The binder covers a patch of polyribonucleotide nucleotidyltransferase, from Pentapetalae, that runs from a helical stretch through a glycine-rich loop to a nearby strand. It is an antibody Fv, with heavy and light chains each numbered sequentially.

Target: MSKCSPPPSKMLSKYAPLIHVMKVKPEKINLIIGSGGKKVKSIIEETGVEYIDTQDDGIVKITAKDQSSLEKSKAIISKLTMVPTVGDIYRERQRK

Starting design: VH: QVQLQQSGAELVKPGASVKLSCKASGYTFTEYIMYWVKQRPGQGLEWIGEILPEDDDTNFNEKFKSKATLTVDKSSSTAYMQLSSLTSEDSAVYYCTRGPPNRYWGQGTLVTVSA VL: DIQMTQSPASLSVSVGETVTITCRASENIRNKLAWYQQKQGKSPQLLVYAASKLADGVPSRFSGSGSGTQYSLKINSLQSEDFGSYYCQHNLYSPPTFGGGTKLEIK

Predicted complex (target, then binder):
């Protein structure tokens, strides 16, 4: 079986950055940024992505050198922007 | 409707401290960064610092690090700024504003420092 | 810190004219730029964010443009209610500094 190269967009290029765009609820953008931008800087440092751009409308654009750092940053951002059910459970139990 | 209601004008003596308040309503207080901004009479806008109520984390303009202290009371959706060791240079209008971007501004609190 | 240089410092113009106010950042701010209008005795009001996006309720005669280090606010067909001061601000990273302001006088 001869090897067939996948299209360039499916193979990781060592020299081209990966760009991922995700959408979060707009009201969660400040949680990603953090005071003084410290939270987003911490995410960049922890994951090794090159840059994280946040927009007021909930668009988050991640620029990374490799897939591993990209996936780490996506996971952190997804967790930060989820509505925690623990707090809602507390309010629901009070209604009962 | 988002509203930021600030405390009333303050007349204070040099060397004293003052604590300004900014009560927020109409949105989830813990999810948005609150900025504080200084404007001396006839002058431009100067960013003092910010706080994210979710985690109480703050960040300051270096100029104001020893001057201003930012806190929040989540239960009352109120942000506070304490200004210490007041001098005539601290006489200004102080705004709270939700950002970024800063779509909503309080009405401002005038602080006058006079011997 | 990123320094924001705003020009002109003041401007005297007539109703109906077109005005352009400029703001230069000391480094690339990646379109993280806002414009505010402040009328005398009032709080600032957001006009433009992300360099070119109009805030809700802002008349279409206002527009923002630019990229990198150079940004502009344009007011077409100036109205009498446009009198006041205008400030740019970046929010790329802390501190999110303001420009020095432009006082717009209508006559």
């Amino acid at each position: 079986m001869s090897k067939c190269s996948p299209p360039p967009s499916k193979m990781l290029s060592k020299y081209a950055p990966l760009i991922h765009v995700m959408k979060v609820k707009p009201e969660k953008i400040n949680l990603i940024i953090g005071s003084g931008g410290k939270k987003v800087k911490s995410i960049i440092e922890e994951t090794g992505v090159e840059y994280i751009d946040t927009q007021d409308d909930g668009i988050v654009k991640i620029t990374a050198k490799d897939q591993s750092s990209l996936e780490k940053s996506k996971a952190i951002i997804s967790k930060l922007t989820m509505v925690p059910t623990v707090g809602d459970i507390y309010r629901e139990r009070q209604r009962k | 409707q988002v509203q930021l209601q600030q405390s009333g004008a303050e007349l204070v003596k040099p060397g004293a401290s003052v604590k300004l308040s900014c009560k927020a309503s109409g949105y989830t207080f813990t999810e948005y960064i609150m900025y504080w901004v200084k404007q001396r009479p006839g002058q431009g806008l100067e960013w003092i610092g910010e706080i994210l109520p979710e985690d109480d984390d703050t960040n300051f303009n270096e100029k104001f690090k020893s001057k201003a202290t930012l806190t929040v009371d989540k239960s009352s959706s109120t942000a506070y700024m304490q200004l210490s060791s007041l001098t005539s240079e601290d006489s200004a209008v102080y705004y709270c504003t939700r950002g970024p971007p800063n779509r909503y501004w309080g009405q401002g609190t005038l602080v006058t420092v006079s011997a | 810190d990123i320094q924001m240089t705003q020009s002109p410092a003041s401007l005297s113009v007539s109703v109906g004219e077109t005005v352009t106010i400029t703001c230069r950042a000391s480094e690339n701010i990646r379109n993280k730029l806002a414009w505010y209008q402040q009328k005398q005795g009032k709080s600032p009001q957001l006009l433009v964010y992300a360099a070119s996006k109009l805030a809700d309720g802002v008349p279409s005669r206002f527009s923002g443009s630019g990229s990198g280090t150079q940004y502009s606010l344009k007011i077409n067909s100036l109205q009498s209610e446009d009198f006041g001061s205008y400030y740019c601000q970046h929010n790329l990273y802390s501190p999110p500094t303001f420009g020095g302001g432009t006082k717009l006088e209508i006559k």

All structures and binding changes here come from a model's assessment of each variant's interface, not from measurement.

Q: Heavy Ile33, in CDR-H1, packs against target Asn30 and hydrogen-bonds to it through its backbone. What does p.Ile33Val do?

A: Predicted affinity decreases sharply, and the model cannot place the variant reliably. Valine has the same backbone but one carbon less, so isoleucine's extra reach probably matters.

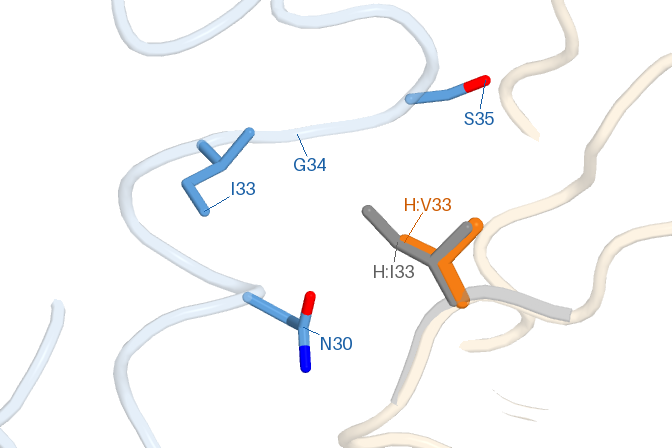
Heavy p.Ile33Val beside target Asn30, Ile33, Gly34 and Ser35, with the old side chain gray, the new one orange and target residues blue. Only one of the repeated predictions is pictured each time, with dashes for its possible hydrogen bonds; the text goes by what most predictions agree on, which may be fewer bonds.

Q: Light Ser94, in CDR-L3, rests against target Gly36. How does p.Ser94Tyr fare?

A: It ranks far worse, with no dependable binding geometry. A rigid ring may be hard to fit so near the target's backbone.

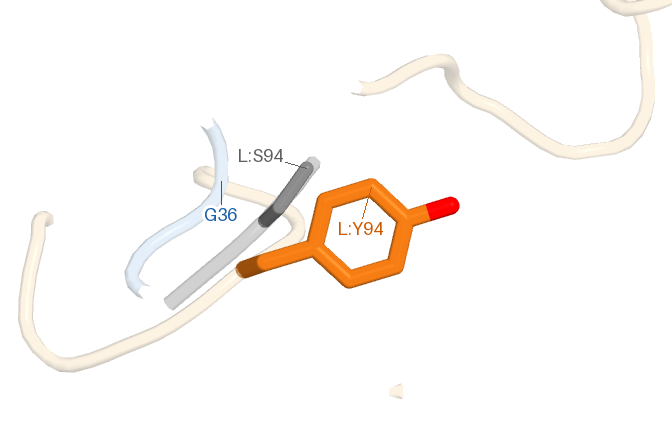
Light p.Ser94Tyr near target Gly36.

Q: Light Arg30, in CDR-L1, lies against target Tyr51. What follows from p.Arg30Gly?

A: The substitution is predicted to destabilize the complex greatly, and the docking becomes uncertain. Glycine leaves no side chain to cover the ring and may also loosen the loop.

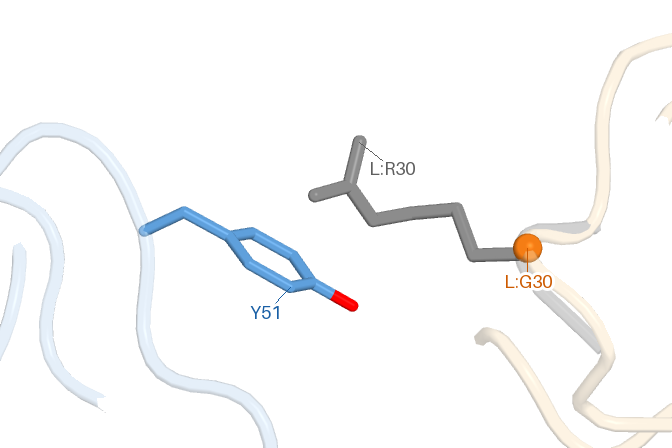
Light p.Arg30Gly, laid onto the earlier design's pose, with target Tyr51.

Q: Heavy Tyr32, in CDR-H1, packs against target Glu27. What is the effect of p.Tyr32Leu?

A: The variant ranks about level, so tyrosine stays. Leucine contacts target Glu27 and Asn30, while heavy Leu52 loses its packing on target Leu31. The gain and loss may cancel.

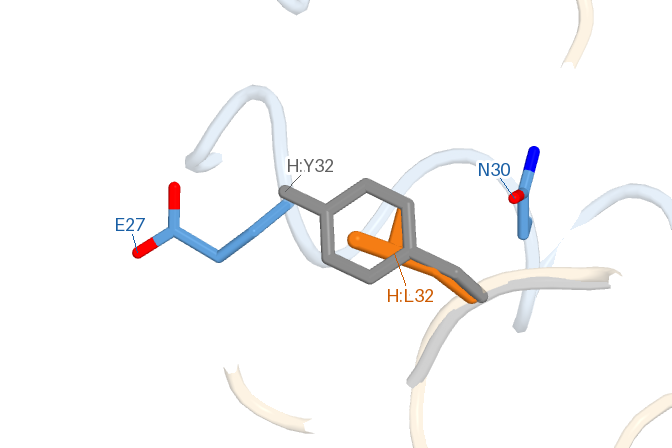
Heavy p.Tyr32Leu with target Glu27 and Asn30.

Q: Heavy Arg103, in CDR-H3, only grazes target Asp56. What happens with p.Arg103Leu?

A: Predicted affinity decreases steeply, and no trustworthy arrangement emerges. Even with little direct contact, a positive charge near this aspartate may be valuable.

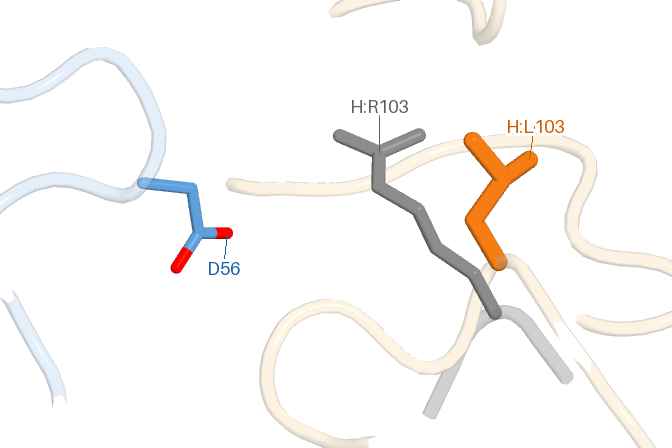
Heavy p.Arg103Leu near target Asp56.

Q: Light Ser94 still sits against target Gly36. How does p.Ser94Leu compare with the best design so far?

A: It ranks much worse, and its placement is unreliable. Like tyrosine, leucine brings hydrophobic bulk to a spot that may prefer a small or flexible polar group.

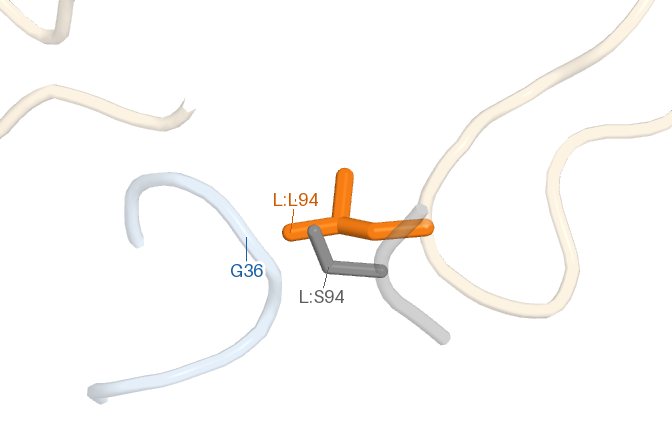
Light p.Ser94Leu near target Gly36.

Q: What if light Arg30, the neighbor of target Tyr51, undergoes p.Arg30Tyr?

A: This is predicted to destabilize the complex severely, leaving its geometry unresolved. Since neither glycine nor tyrosine replaces arginine, its charge or flexible reach likely counts for more than bulk.

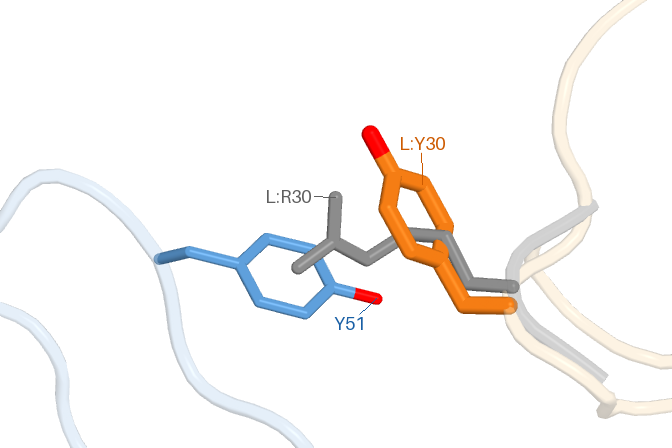
Light p.Arg30Tyr, laid onto the earlier design's pose, with target Tyr51.

Q: Heavy Gly99, in CDR-H3, makes only glancing contact with target Asn30. What does p.Gly99His bring?

A: A large decrease in predicted affinity, with no convincing docked structure. A stiff, polar ring close to the backbone may disturb the loop.

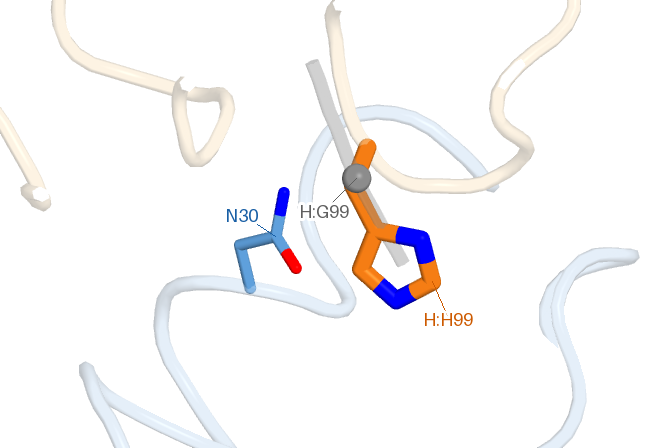
Heavy p.Gly99His near target Asn30.

Q: Heavy Pro100, in CDR-H3, brushes target Asn30, Ile33 and Asp56. How does p.Pro100Tyr fare?

A: It ranks better and becomes the best design so far. Tyrosine only skims target Asn30, and heavy Asn59 stops packing on target Lys38, so the contacts do not explain the gain. Removing proline may give the loop useful freedom.

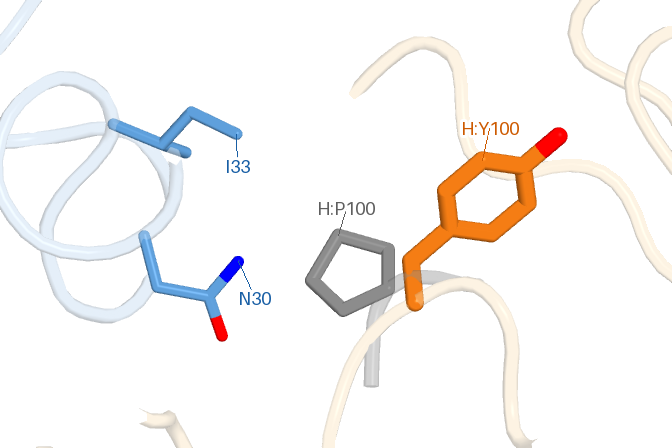
Heavy p.Pro100Tyr with target Asn30 and Ile33.

Q: Heavy Glu31, in CDR-H1, packs on target Lys28 and forms a salt bridge with it. What does p.Glu31Asn do to the Tyr100 design?

A: Predicted affinity increases, and the substitution is kept. Asparagine gives up the salt bridge and hydrogen-bonds to the backbone of target Glu27. An exposed ion pair can be worth little, and a neutral amide may sit more comfortably near that glutamate.

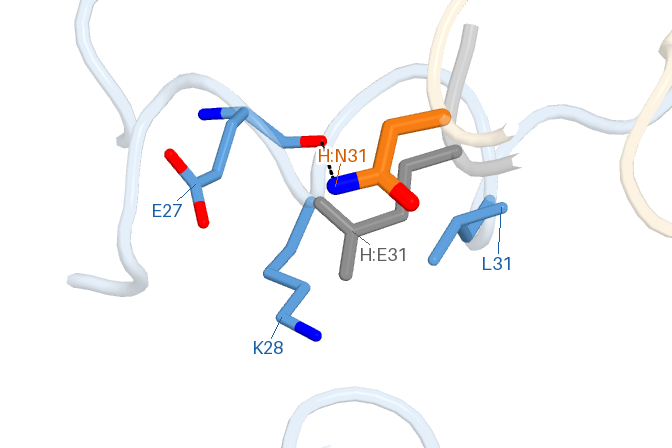
Heavy p.Glu31Asn with target Glu27, Lys28 and Leu31.

Q: Light Leu92, in CDR-L3, has marginal contact with target Tyr51. What comes of p.Leu92Phe?

A: Predicted affinity is essentially unchanged, and leucine remains. Phenylalanine makes no lasting contact with the target, so its ring apparently adds little.

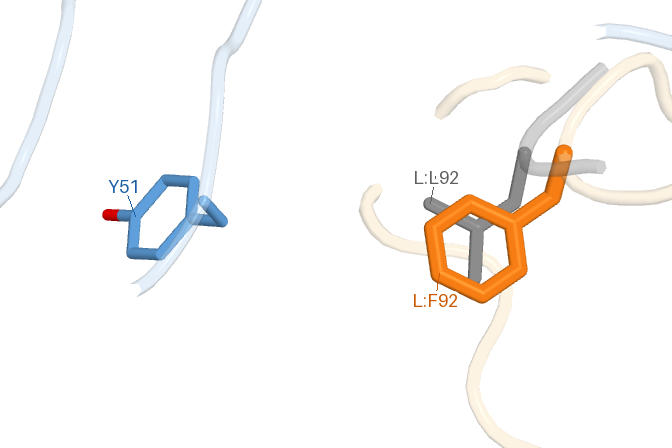
Light p.Leu92Phe near target Tyr51.

Q: With heavy Asn31 and Tyr100 in place, what does p.Ser94Gln do at light Ser94, which packs on target Gly36?

A: The variant ranks about the same and is not adopted. Glutamine has no consistent target contact, while heavy Asn31 gains packing on target Leu31. A flexible polar chain may turn aside where tyrosine and leucine could not, though those were tested in the starting design.

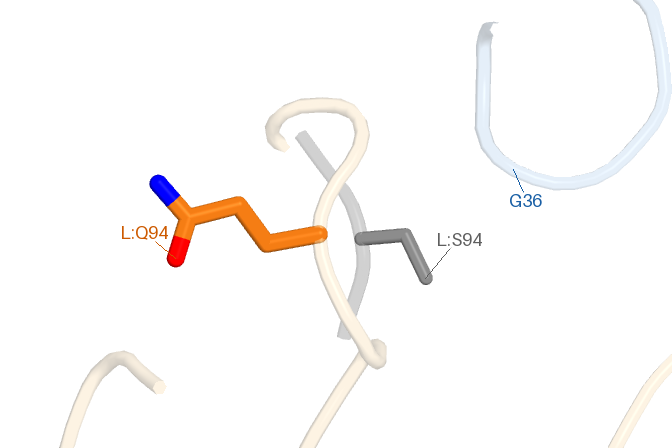
Light p.Ser94Gln near target Gly36.

Q: Heavy Gly99 still just reaches target Asn30. What is the result of p.Gly99Met?

A: It is predicted to stabilize the complex and is carried forward. Methionine holds no persistent target contact itself. However, heavy Tyr100 gains hydrogen bonds to target Thr54 and, through its own backbone, to target Asn30. Heavy Thr28 gains one to target Glu27, while heavy Glu50 loses packing on target Ser35.

Methionine probably helps by shaping CDR-H3. It is more pliable than histidine, but histidine was tried beside Pro100, so the surroundings may also explain the difference.

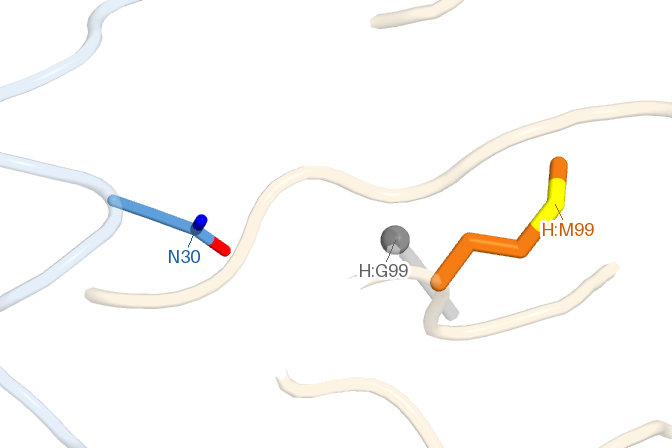
Heavy p.Gly99Met near target Asn30.

Q: Light Tyr49, a framework residue, packs against target Asp56. How does p.Tyr49Leu fare?

A: It ranks worse, and tyrosine is retained. Leucine scarcely reaches target Asp56. Heavy Glu50 regains packing on target Ser35, but heavy Tyr100 loses its packing on target Ile33 and its hydrogen bonds to target Asn30 and the Thr54 side chain. The framework ring thus seems to help position CDR-H3.

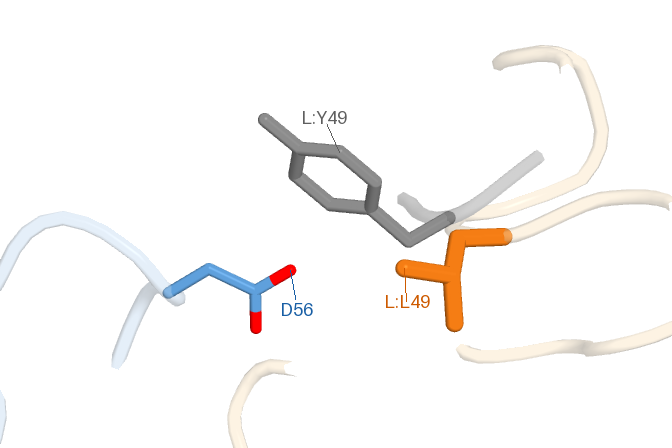
Light p.Tyr49Leu near target Asp56.

Q: Light Leu92 remains at the fringe of target Tyr51. What does p.Leu92Phe do now that heavy Met99 is present?

A: Predicted affinity holds roughly steady, so leucine stays. Phenylalanine now packs on target Tyr51 and heavy Glu50 on target Ser35, but heavy Tyr100 loses its packing on target Gln55. These changes plausibly offset one another.

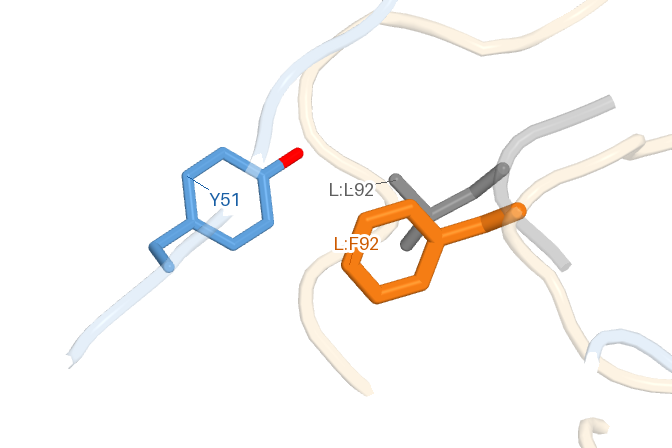
Light p.Leu92Phe with target Tyr51.

The best design overall carries heavy p.Glu31Asn, p.Gly99Met and p.Pro100Tyr, with the light chain unchanged. It ranks far better than the start, and its interface is predicted with confidence.

Final design: VH: QVQLQQSGAELVKPGASVKLSCKASGYTFTNYIMYWVKQRPGQGLEWIGEILPEDDDTNFNEKFKSKATLTVDKSSSTAYMQLSSLTSEDSAVYYCTRMYPNRYWGQGTLVTVSA VL: DIQMTQSPASLSVSVGETVTITCRASENIRNKLAWYQQKQGKSPQLLVYAASKLADGVPSRFSGSGSGTQYSLKINSLQSEDFGSYYCQHNLYSPPTFGGGTKLEIK

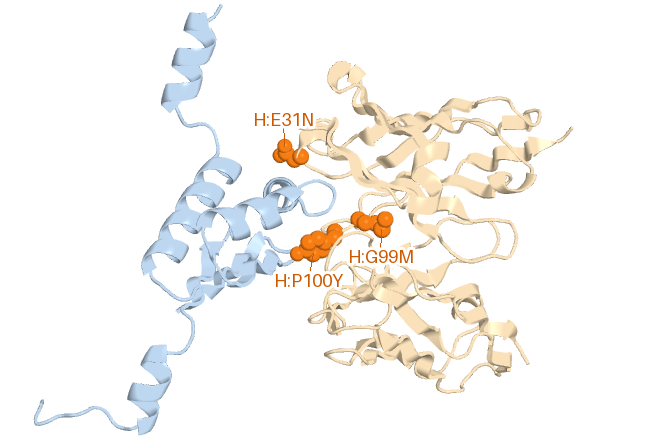
The whole final complex, with the target pale blue, the binder pale orange and side chains that differ from the start as orange spheres.

The predictions favor a binder that bridges the target's helical stretch and strand with CDR-H3. In the final model, heavy Tyr100 packs against target Ile29, Ile33, Thr54, Gln55 and Asp56, and hydrogen-bonds to target Asn30, Thr54 and Gln55. Flexible, nonpolar heavy Met99 and aromatic light Tyr49 appear to support it.

Along the helix, the predictions favor a neutral amide at heavy position 31 near target Glu27, and isoleucine at heavy position 33 against target Asn30. They also favor arginine at light position 30 on target Tyr51, and at heavy position 103, which forms a salt bridge with target Asp56 in the final model. Heavy Asp57 pairs with target Lys38, light Lys32 pairs with target Asp53, and heavy Glu50 and Asn59 meet the glycine-rich loop, though none of these was varied.

The predictions argue against shortening heavy Ile33, replacing either arginine with the uncharged residues tried, or removing the ring of light Tyr49. In the starting design, they also disfavor histidine at heavy position 99 and hydrophobic bulk at light position 94, where serine suffices beside target Gly36.